The target is a cyclic nucleotide-binding domain-containing protein from Acetobacter malorum.

Target sequence: MFSALRLFDGVSKREKRVLLSSVKKTMFAPGVILFKKNDKPKNLWIVFDGIIHLRSPHPEKKENITVMSMITGDFLLPAAVVTRQPYLLEAYCASAATMLQIDANIIDVLCSLHSSFAAEAQ

Starting nanobody, numbered sequentially along the chain: QVQLQESGGGLVQPGGSLRLSCAASGSDGIIDVMGWYRQAPGKQREPVAISNRDGDTMYAEPVKGRFTISRDNAQNKVYLQMNSLKPEDTAVYYCWLYILEPSAQSWGQGTQVTVSS

Computed backbone of the complex, before any changes:
Amino acid sequence: MFSALRLFDGVSKREKRVLLSSVKKTMFAPGVILFKKNDKPKNLWIVFDGIIHLRSPHPEKKENITVMSMITGDFLLPAAVVTRQPYLLEAYCASAATMLQIDANIIDVLCSLHSSFAAEAQ
Amino acid sequence: QVQLQESGGGLVQPGGSLRLSCAASGSDGIIDVMGWYRQAPGKQREPVAISNRDGDTMYAEPVKGRFTISRDNAQNKVYLQMNSLKPEDTAVYYCWLYILEPSAQSWGQGTQVTVSS
Repeated sequence: MFSALRLFDGVSKREKRVLLSSVKKTMFAPGVILFKKNDKPKNLWIVFDGIIHLRSPHPEKKENITVMSMITGDFLLPAAVVTRQPYLLEAYCASAATMLQIDANIIDVLCSLHSSFAAEAQ
Repeated sequence: QVQLQESGGGLVQPGGSLRLSCAASGSDGIIDVMGWYRQAPGKQREPVAISNRDGDTMYAEPVKGRFTISRDNAQNKVYLQMNSLKPEDTAVYYCWLYILEPSAQSWGQGTQVTVSS
């Protein structure tokens, strides 16, 4: 769980192990859309292998504009998940991809428990 | 469909102890995380303690050092030992679980804990 855990650097080693036990690993074919713009986040997505394009619809053409290419270790729009806001971009599998996902409800639990957690108590 | 049954709530004096129990039934798979939430009158439901199958735990700061979560994986039970109880611990306590595959969570009906002199 390489880069994913750095998002939670204030989280103790024991708490990270709880998080890791809730990680699902899934392979996706090229062309799969993991989430669309305006979808409510259901998962925190992390790239384990492959290339994910974060895309926006072109306002005038029937095509999508790739805003960012995400690779191994990258989080897909983690701010949307933490703040419970709709996604501003869609996530497209530009290659076959292996993704790690953590249910947003688990992220909510961690954020709730961590916000009450004193630094010395970690 | 997973069903959760809590027990062990009640009335206790400040400084006292209670042990909550929760049994999960009807699970077709592994229960990855089990835990306890609580809701005091006029407040939002908040997590208290959670545990994965390996015995790793997380606790809310107000209960750290006073409460201990444990689980019996063979019987799909989770326990909350509550020591040094304070009036601020008065709440309905809910058993909660999370199943990774397929992703799901379930809630118990709650058990009242009242800490009063």

All structures and binding outcomes here are computational predictions, and none has been measured.

What happens when the binder's Asn52 goes to Gln, Met58 to Ile and Trp96 to Leu?

Result: The variant is predicted to impair binding severely and has no reliable pose. Originally, Asn52 and Met58 in CDR2 rest on a target helix, at Ser21 and Glu15/Val18 respectively. Met58 also reaches the target's Leu110 and Leu113, while Trp96 in CDR3 covers its Ile106 and Val109. Reshaping these hydrophobic contacts may spoil the fit, but no single substitution can be blamed.

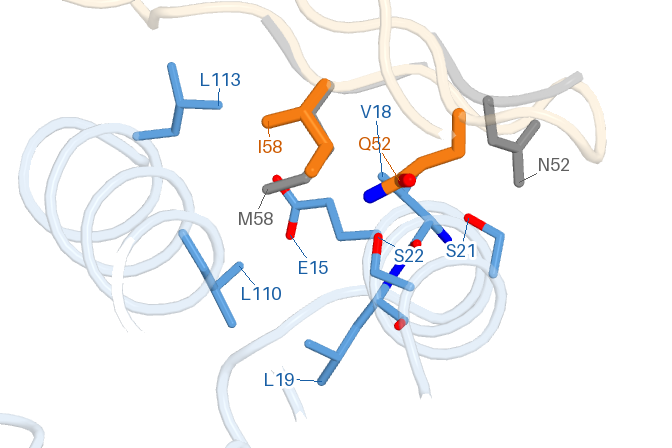
Met58 to Ile and Asn52 to Gln, laid onto the earlier pose near target Val18, Ser21 and Leu113, with old side chains gray, new ones orange and target residues blue. The close-ups each come from a single predicted structure, whose polar contacts are dashed; the text counts only contacts that most of the models share.

How about Asp32 to Leu, Asp56 to Tyr and Met58 to Leu?

Result: This ranks far below the starting design, and its placement is uncertain. Asp32 in CDR1 only grazes target Ser21, but Asp56 in CDR2 forms a salt bridge with target Arg17. Uncharged tyrosine cannot replace that, which is one possible cause.

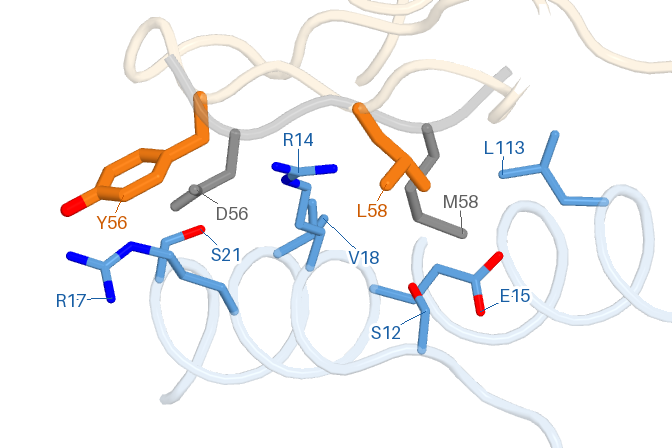
Met58 to Leu and Asp56 to Tyr, with target Arg17, Val18 and Leu113.

What does Asp56 to Ile do alongside Trp96 to Phe?

Result: The pair is expected to hurt badly, leaving no dependable pose. It removes the charge facing target Arg17 and shrinks the ring covering target Ile106 and Val109. Either loss could matter.

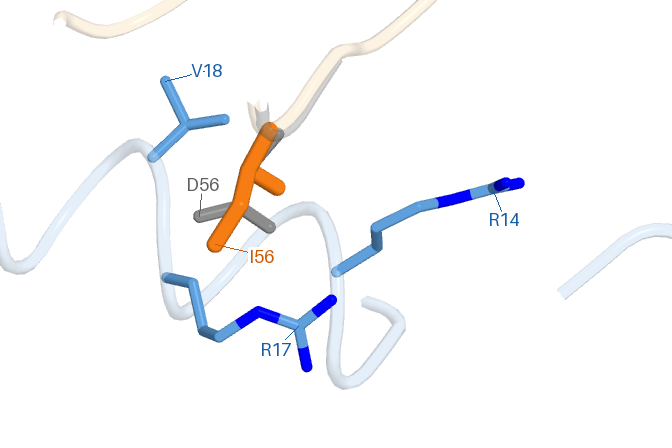
Asp56 to Ile, laid onto the earlier pose beside target Arg14, Arg17 and Val18.

And Met58 to Ala on its own?

Result: It is predicted to diminish binding sharply, with no convincing pose. Methionine spans the target's Val18, Leu110 and Leu113, and alanine's methyl group is probably too small to cover that greasy patch.

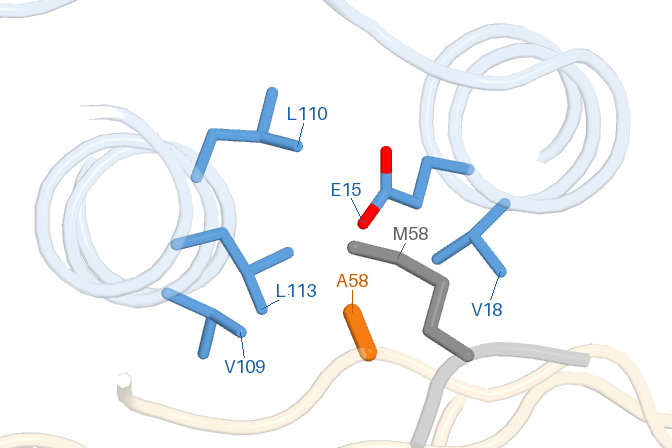
Met58 to Ala, with target Glu15, Val18, Leu110 and Leu113.

What comes of changing Ser103 to Gln in CDR3?

Result: The substitution is predicted to improve binding, making this the best design so far. Serine only brushes the target's Lys24 and Asp103. Glutamine carries its polar group farther out and hydrogen-bonds to Asn43 on a target strand, which likely explains the gain.

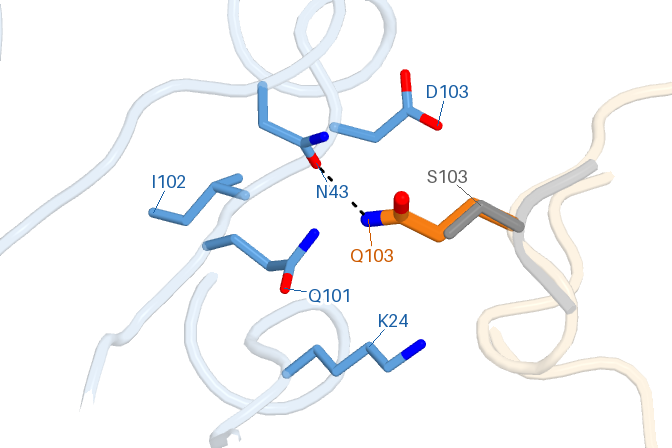
Ser103 to Gln, with target Lys24, Asn43 and Asp103.

With Gln103 carried forward, how do Asn52 to Phe, Tyr59 to Arg and Tyr98 to Trp fare?

Result: They rank much lower, and the pose becomes unreliable. In the best design so far, Asn52 hydrogen-bonds to the backbone of target Arg17, and Tyr98 in CDR3 bonds to target Asp103 while lying against target Ile106. The bulkier replacements may disrupt both sites. Tyr59 has only a glancing contact with target Leu113.

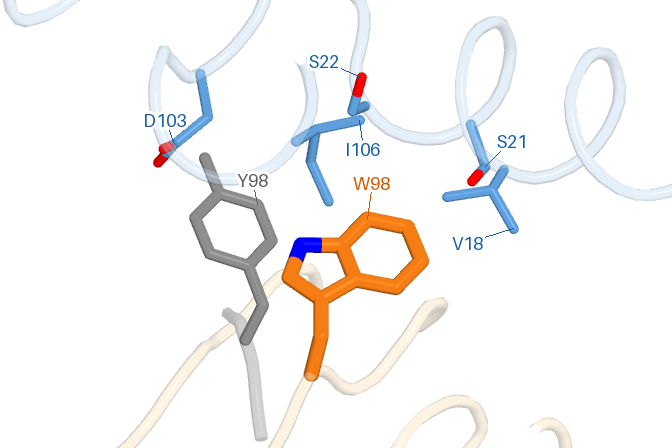
Tyr98 to Trp, with target Ser22, Asp103 and Ile106.

What if CDR2 takes Asn52 to Arg, Asp56 to Ser and Thr57 to Ser?

Result: These are predicted to be very harmful, and no clear pose emerges. Thr57 hardly meets the target, but the other two both hold target Arg17. Removing a negative charge and adding a positive one beside that arginine plausibly turns attraction into repulsion.

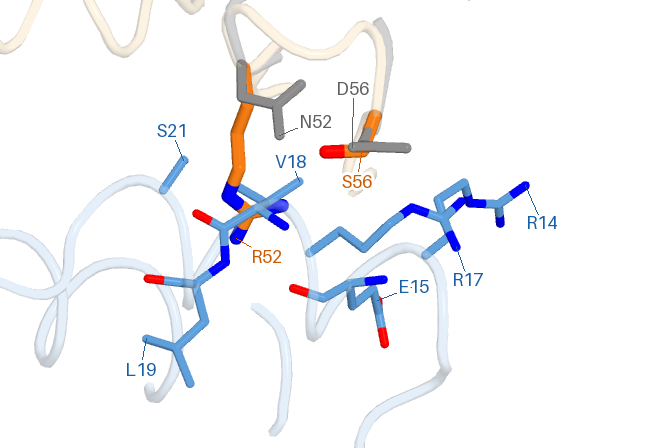
Asn52 to Arg and Asp56 to Ser, laid onto the earlier pose near target Arg14, Arg17 and Ser21.

What about Met58 to Val with Tyr98 to Phe?

Result: The variant ranks far lower and cannot be placed with confidence. Valine has less reach across the target's hydrophobic patch, and phenylalanine lacks the hydroxyl that bonds to target Asp103. This variant cannot separate the two effects.

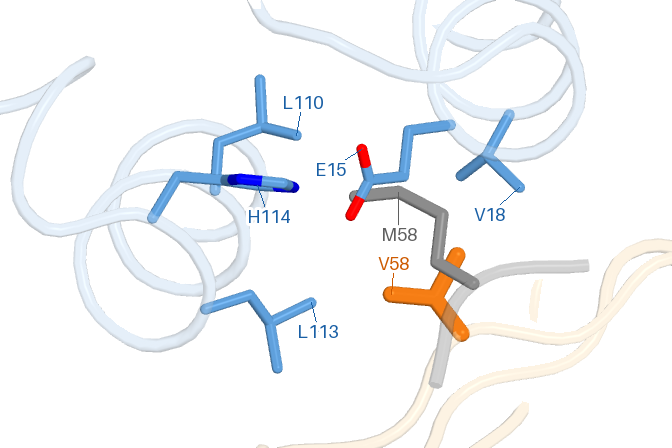
Met58 to Val, with target Val18, Leu110 and Leu113.

Does Leu100 to Arg in CDR3 make a difference?

Result: It is predicted to be harmless but no better, so it is not kept. Leucine lies against the target's Ser22, Val23 and Lys24. Arginine retains the Val23 and Lys24 contacts and bonds to the target backbone at Ser21 and Val23. The cost of pulling a charged group from water may offset those bonds.

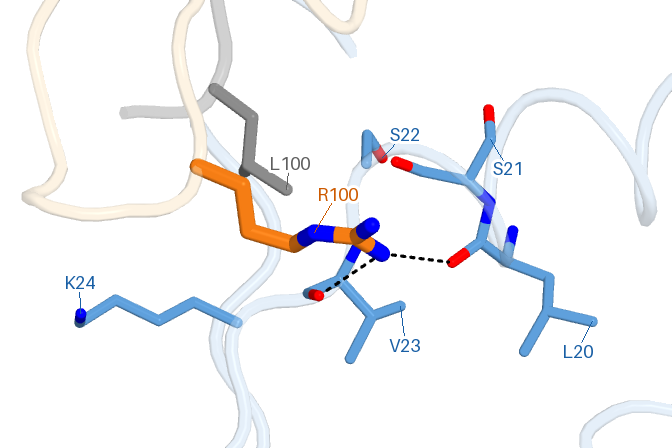
Leu100 to Arg, with target Ser21, Val23 and Lys24.

How does Gln103 to Arg compare?

Result: It is expected to hurt. Arginine keeps the hydrogen bond to target Asn43 and adds packing and a salt bridge with target Asp103, so the contacts do not explain the decline.

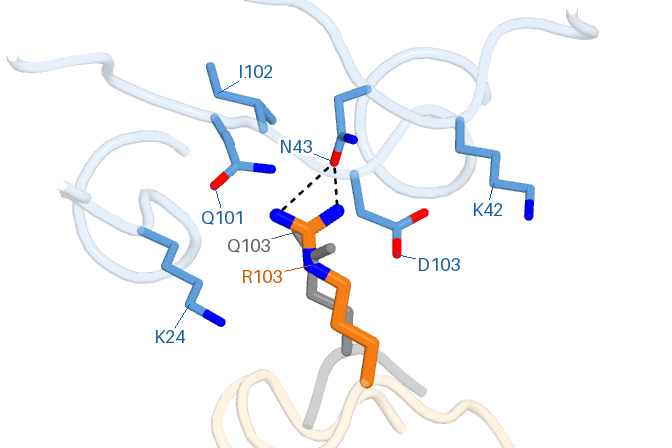
Gln103 to Arg, with target Lys24, Asn43 and Asp103.

And Gln103 to Leu?

Result: Leucine is predicted to impair binding greatly, with no trustworthy pose. It cannot bond to target Asn43, but the original serine also lacked that bond. The larger problem may be a greasy side chain in polar surroundings.

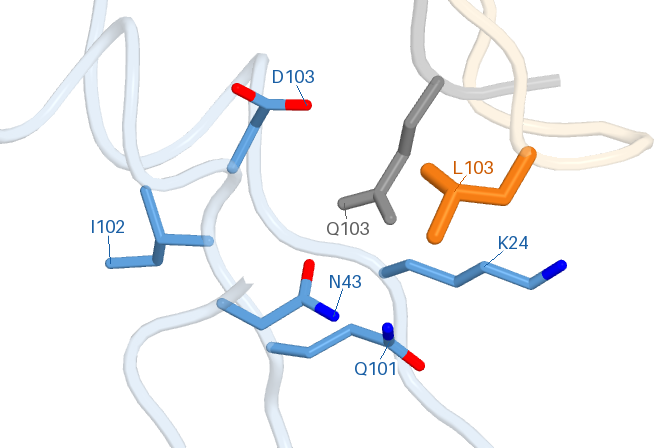
Gln103 to Leu, with target Lys24, Asn43 and Asp103.

What does Asn52 to Val do by itself?

Result: It ranks far lower, and the pose is uncertain. Asparagine touches target Ser21 and hydrogen-bonds to the backbone of target Arg17. Valine is similar in size but branched and nonpolar, suggesting that this spot needs the amide's shape and bonding ability.

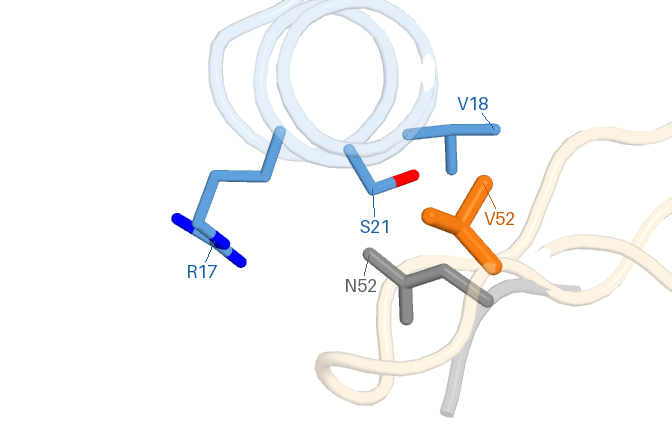
Asn52 to Val, laid onto the earlier pose by target Arg17, Val18 and Ser21.

What follows from Asp32 to Ser, Met58 to Tyr and Tyr98 to Trp?

Result: The combination is predicted to diminish binding steeply and yields no reliable pose. Asp32 has little contact to lose. Larger rings might crowd target Val18 and Leu113 at position 58, or target Ile106 at position 98, though their effects cannot be told apart.

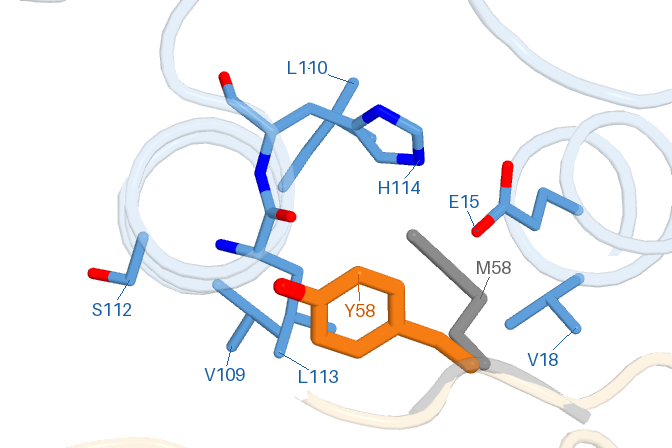
Met58 to Tyr, laid onto the earlier pose near target Val18, Leu110 and Leu113.

How do Asp32 to Asn, Thr57 to Ala and Leu100 to Arg work together?

Result: They are predicted to boost binding, and all three enter the best design so far. Where Asp32 grazed target Ser21, asparagine can donate a hydrogen bond to its backbone. Arg100 bonds there too while keeping leucine's packing, and Ala57 remains as peripheral as threonine. Since Arg100 alone was neutral, Asn32 is a plausible contributor, but it is not tested separately.

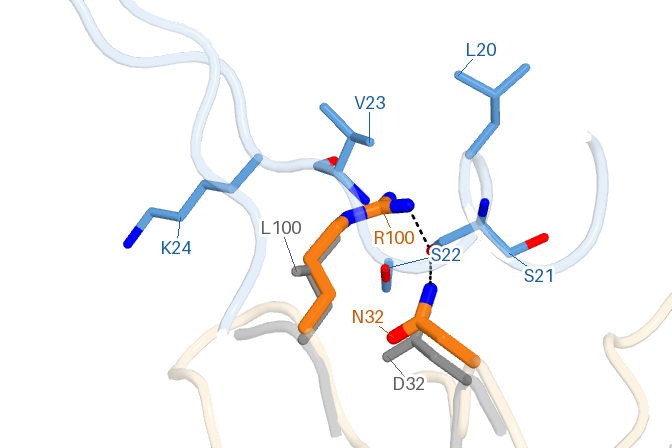
Leu100 to Arg and Asp32 to Asn, with target Ser21, Ser22, Val23 and Lys24.

On this background, what does Met58 to Val do?

Result: It ranks about the same and is not adopted. Valine loses target Leu110 but still covers the target's Glu15, Val18 and Leu113, apparently enough here. That casts suspicion on Phe98 in the earlier pairing, although the background has changed.

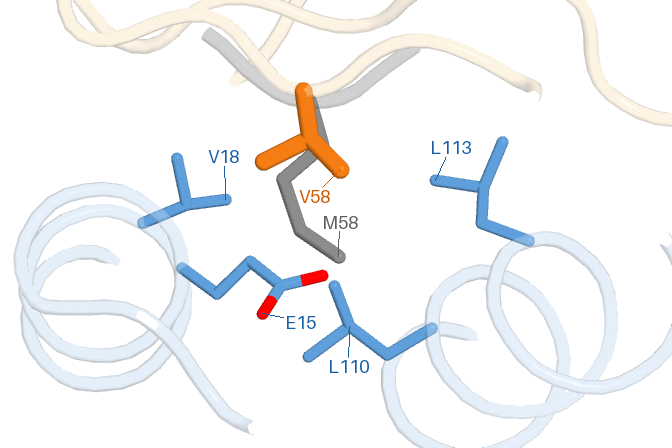
Met58 to Val, with target Glu15, Val18, Leu110 and Leu113.

What happens with Asn32 to Asp, Asp56 to Tyr and Tyr98 to Asn?

Result: These are expected to hurt greatly, and the binder has no dependable placement. They remove the donor to target Ser21's backbone, the charge paired with target Arg17, and the ring against target Ser22, Asp103 and Ile106. Any of these losses could contribute.

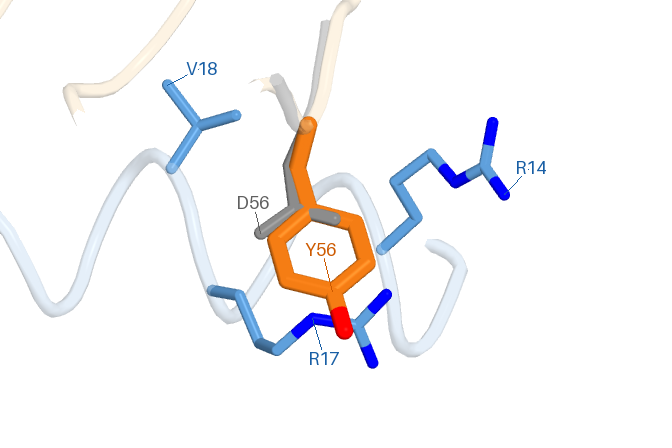
Asp56 to Tyr, laid onto the earlier pose beside target Arg14, Arg17 and Val18.

What about Val33 to Ile in CDR1 together with Met58 to Val?

Result: The pair is predicted to be helpful and becomes the best design so far. Val58 again gives up target Leu110, and binder Asn52 loses a hydrogen bond to target Ser21. Val58 alone was neutral, which points to Ile33. It keeps valine's light contact with target Val18 and Ser21 and also brushes target Ser22 and Ile106, perhaps filling a small gap.

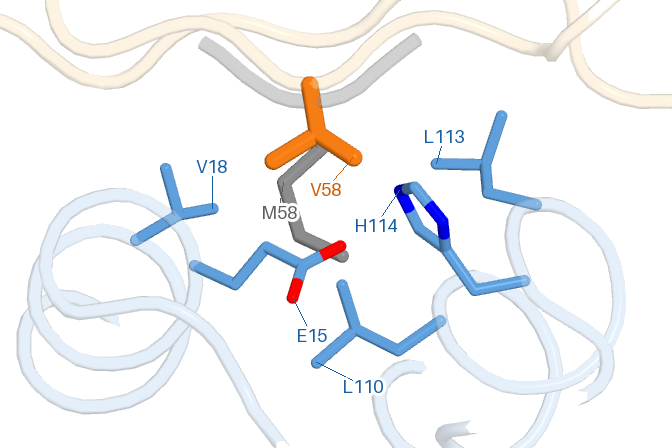
Met58 to Val, with target Glu15, Val18 and Leu113.

Does Ala104 to Gly in CDR3 change anything?

Result: It is predicted to leave binding essentially unchanged and is not carried forward. Alanine has no consistent target contact and glycine merely skims target Asp103, so the methyl group probably matters little.

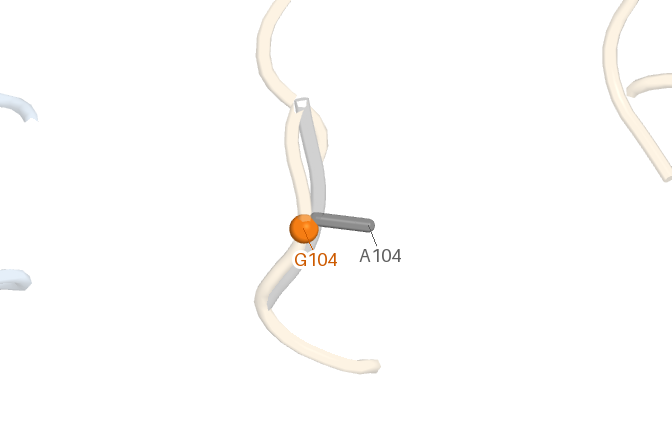
Ala104 to Gly, with no target residue close enough to be drawn.

How do Asn32 to Ala, Ile33 to Met and Gln105 to Leu fare?

Result: The variant ranks far lower. Ala32 loses the backbone bond to target Ser21. Met33 presses more firmly on target Val18 and Ile106, and Leu105 in CDR3 touches target Asn105 as glutamine did. Elsewhere, binder Tyr37 gains contact with target Val109, but binder Asn52 leaves target Val18 and binder Tyr98 loses its bond to target Asp103. The added packing apparently cannot repay the lost contacts.

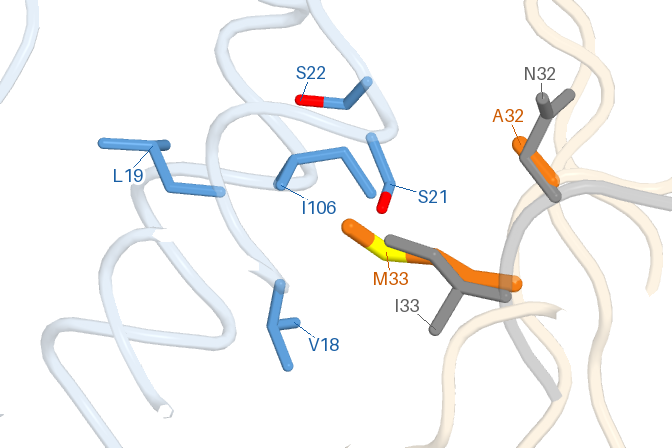
Ile33 to Met and Asn32 to Ala, with target Val18, Ser21 and Ile106.

The best design overall carries Asn32, Ile33, Ala57, Val58, Arg100 and Gln103. It has a confidently modelled interface and ranks far above the start.

Final sequence: QVQLQESGGGLVQPGGSLRLSCAASGSDGIINIMGWYRQAPGKQREPVAISNRDGDAVYAEPVKGRFTISRDNAQNKVYLQMNSLKPEDTAVYYCWLYIREPQAQSWGQGTQVTVSS

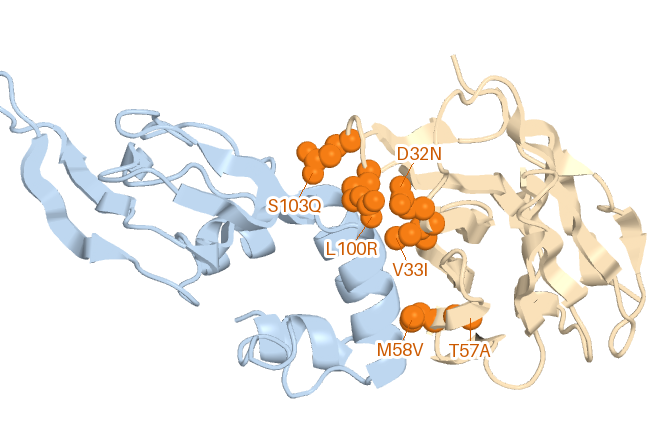
The whole final complex, with the target pale blue, the binder pale orange and side chains that differ from the start as orange spheres.

The predictions favor a binder that covers the target's helical patch of Val18, Ile106, Val109 and Leu113 with hydrophobic side chains. Framework Pro47, Ile50, Trp96 and valine or methionine at 58 do this, with Ile33 at the edge. Around that patch, they favor well-placed polar partners: Asn52 and Asp56 for target Arg17, Asn32 and optionally Arg100 for target Ser21's backbone, Tyr98 for target Asp103, and neutral Gln103 for target Asn43.

The clearest things to avoid in the binder are alanine at 58, valine at 52, and leucine or arginine at 103. Replacing Asp56, Trp96 or Tyr98 also looks risky, although those were only changed alongside other substitutions.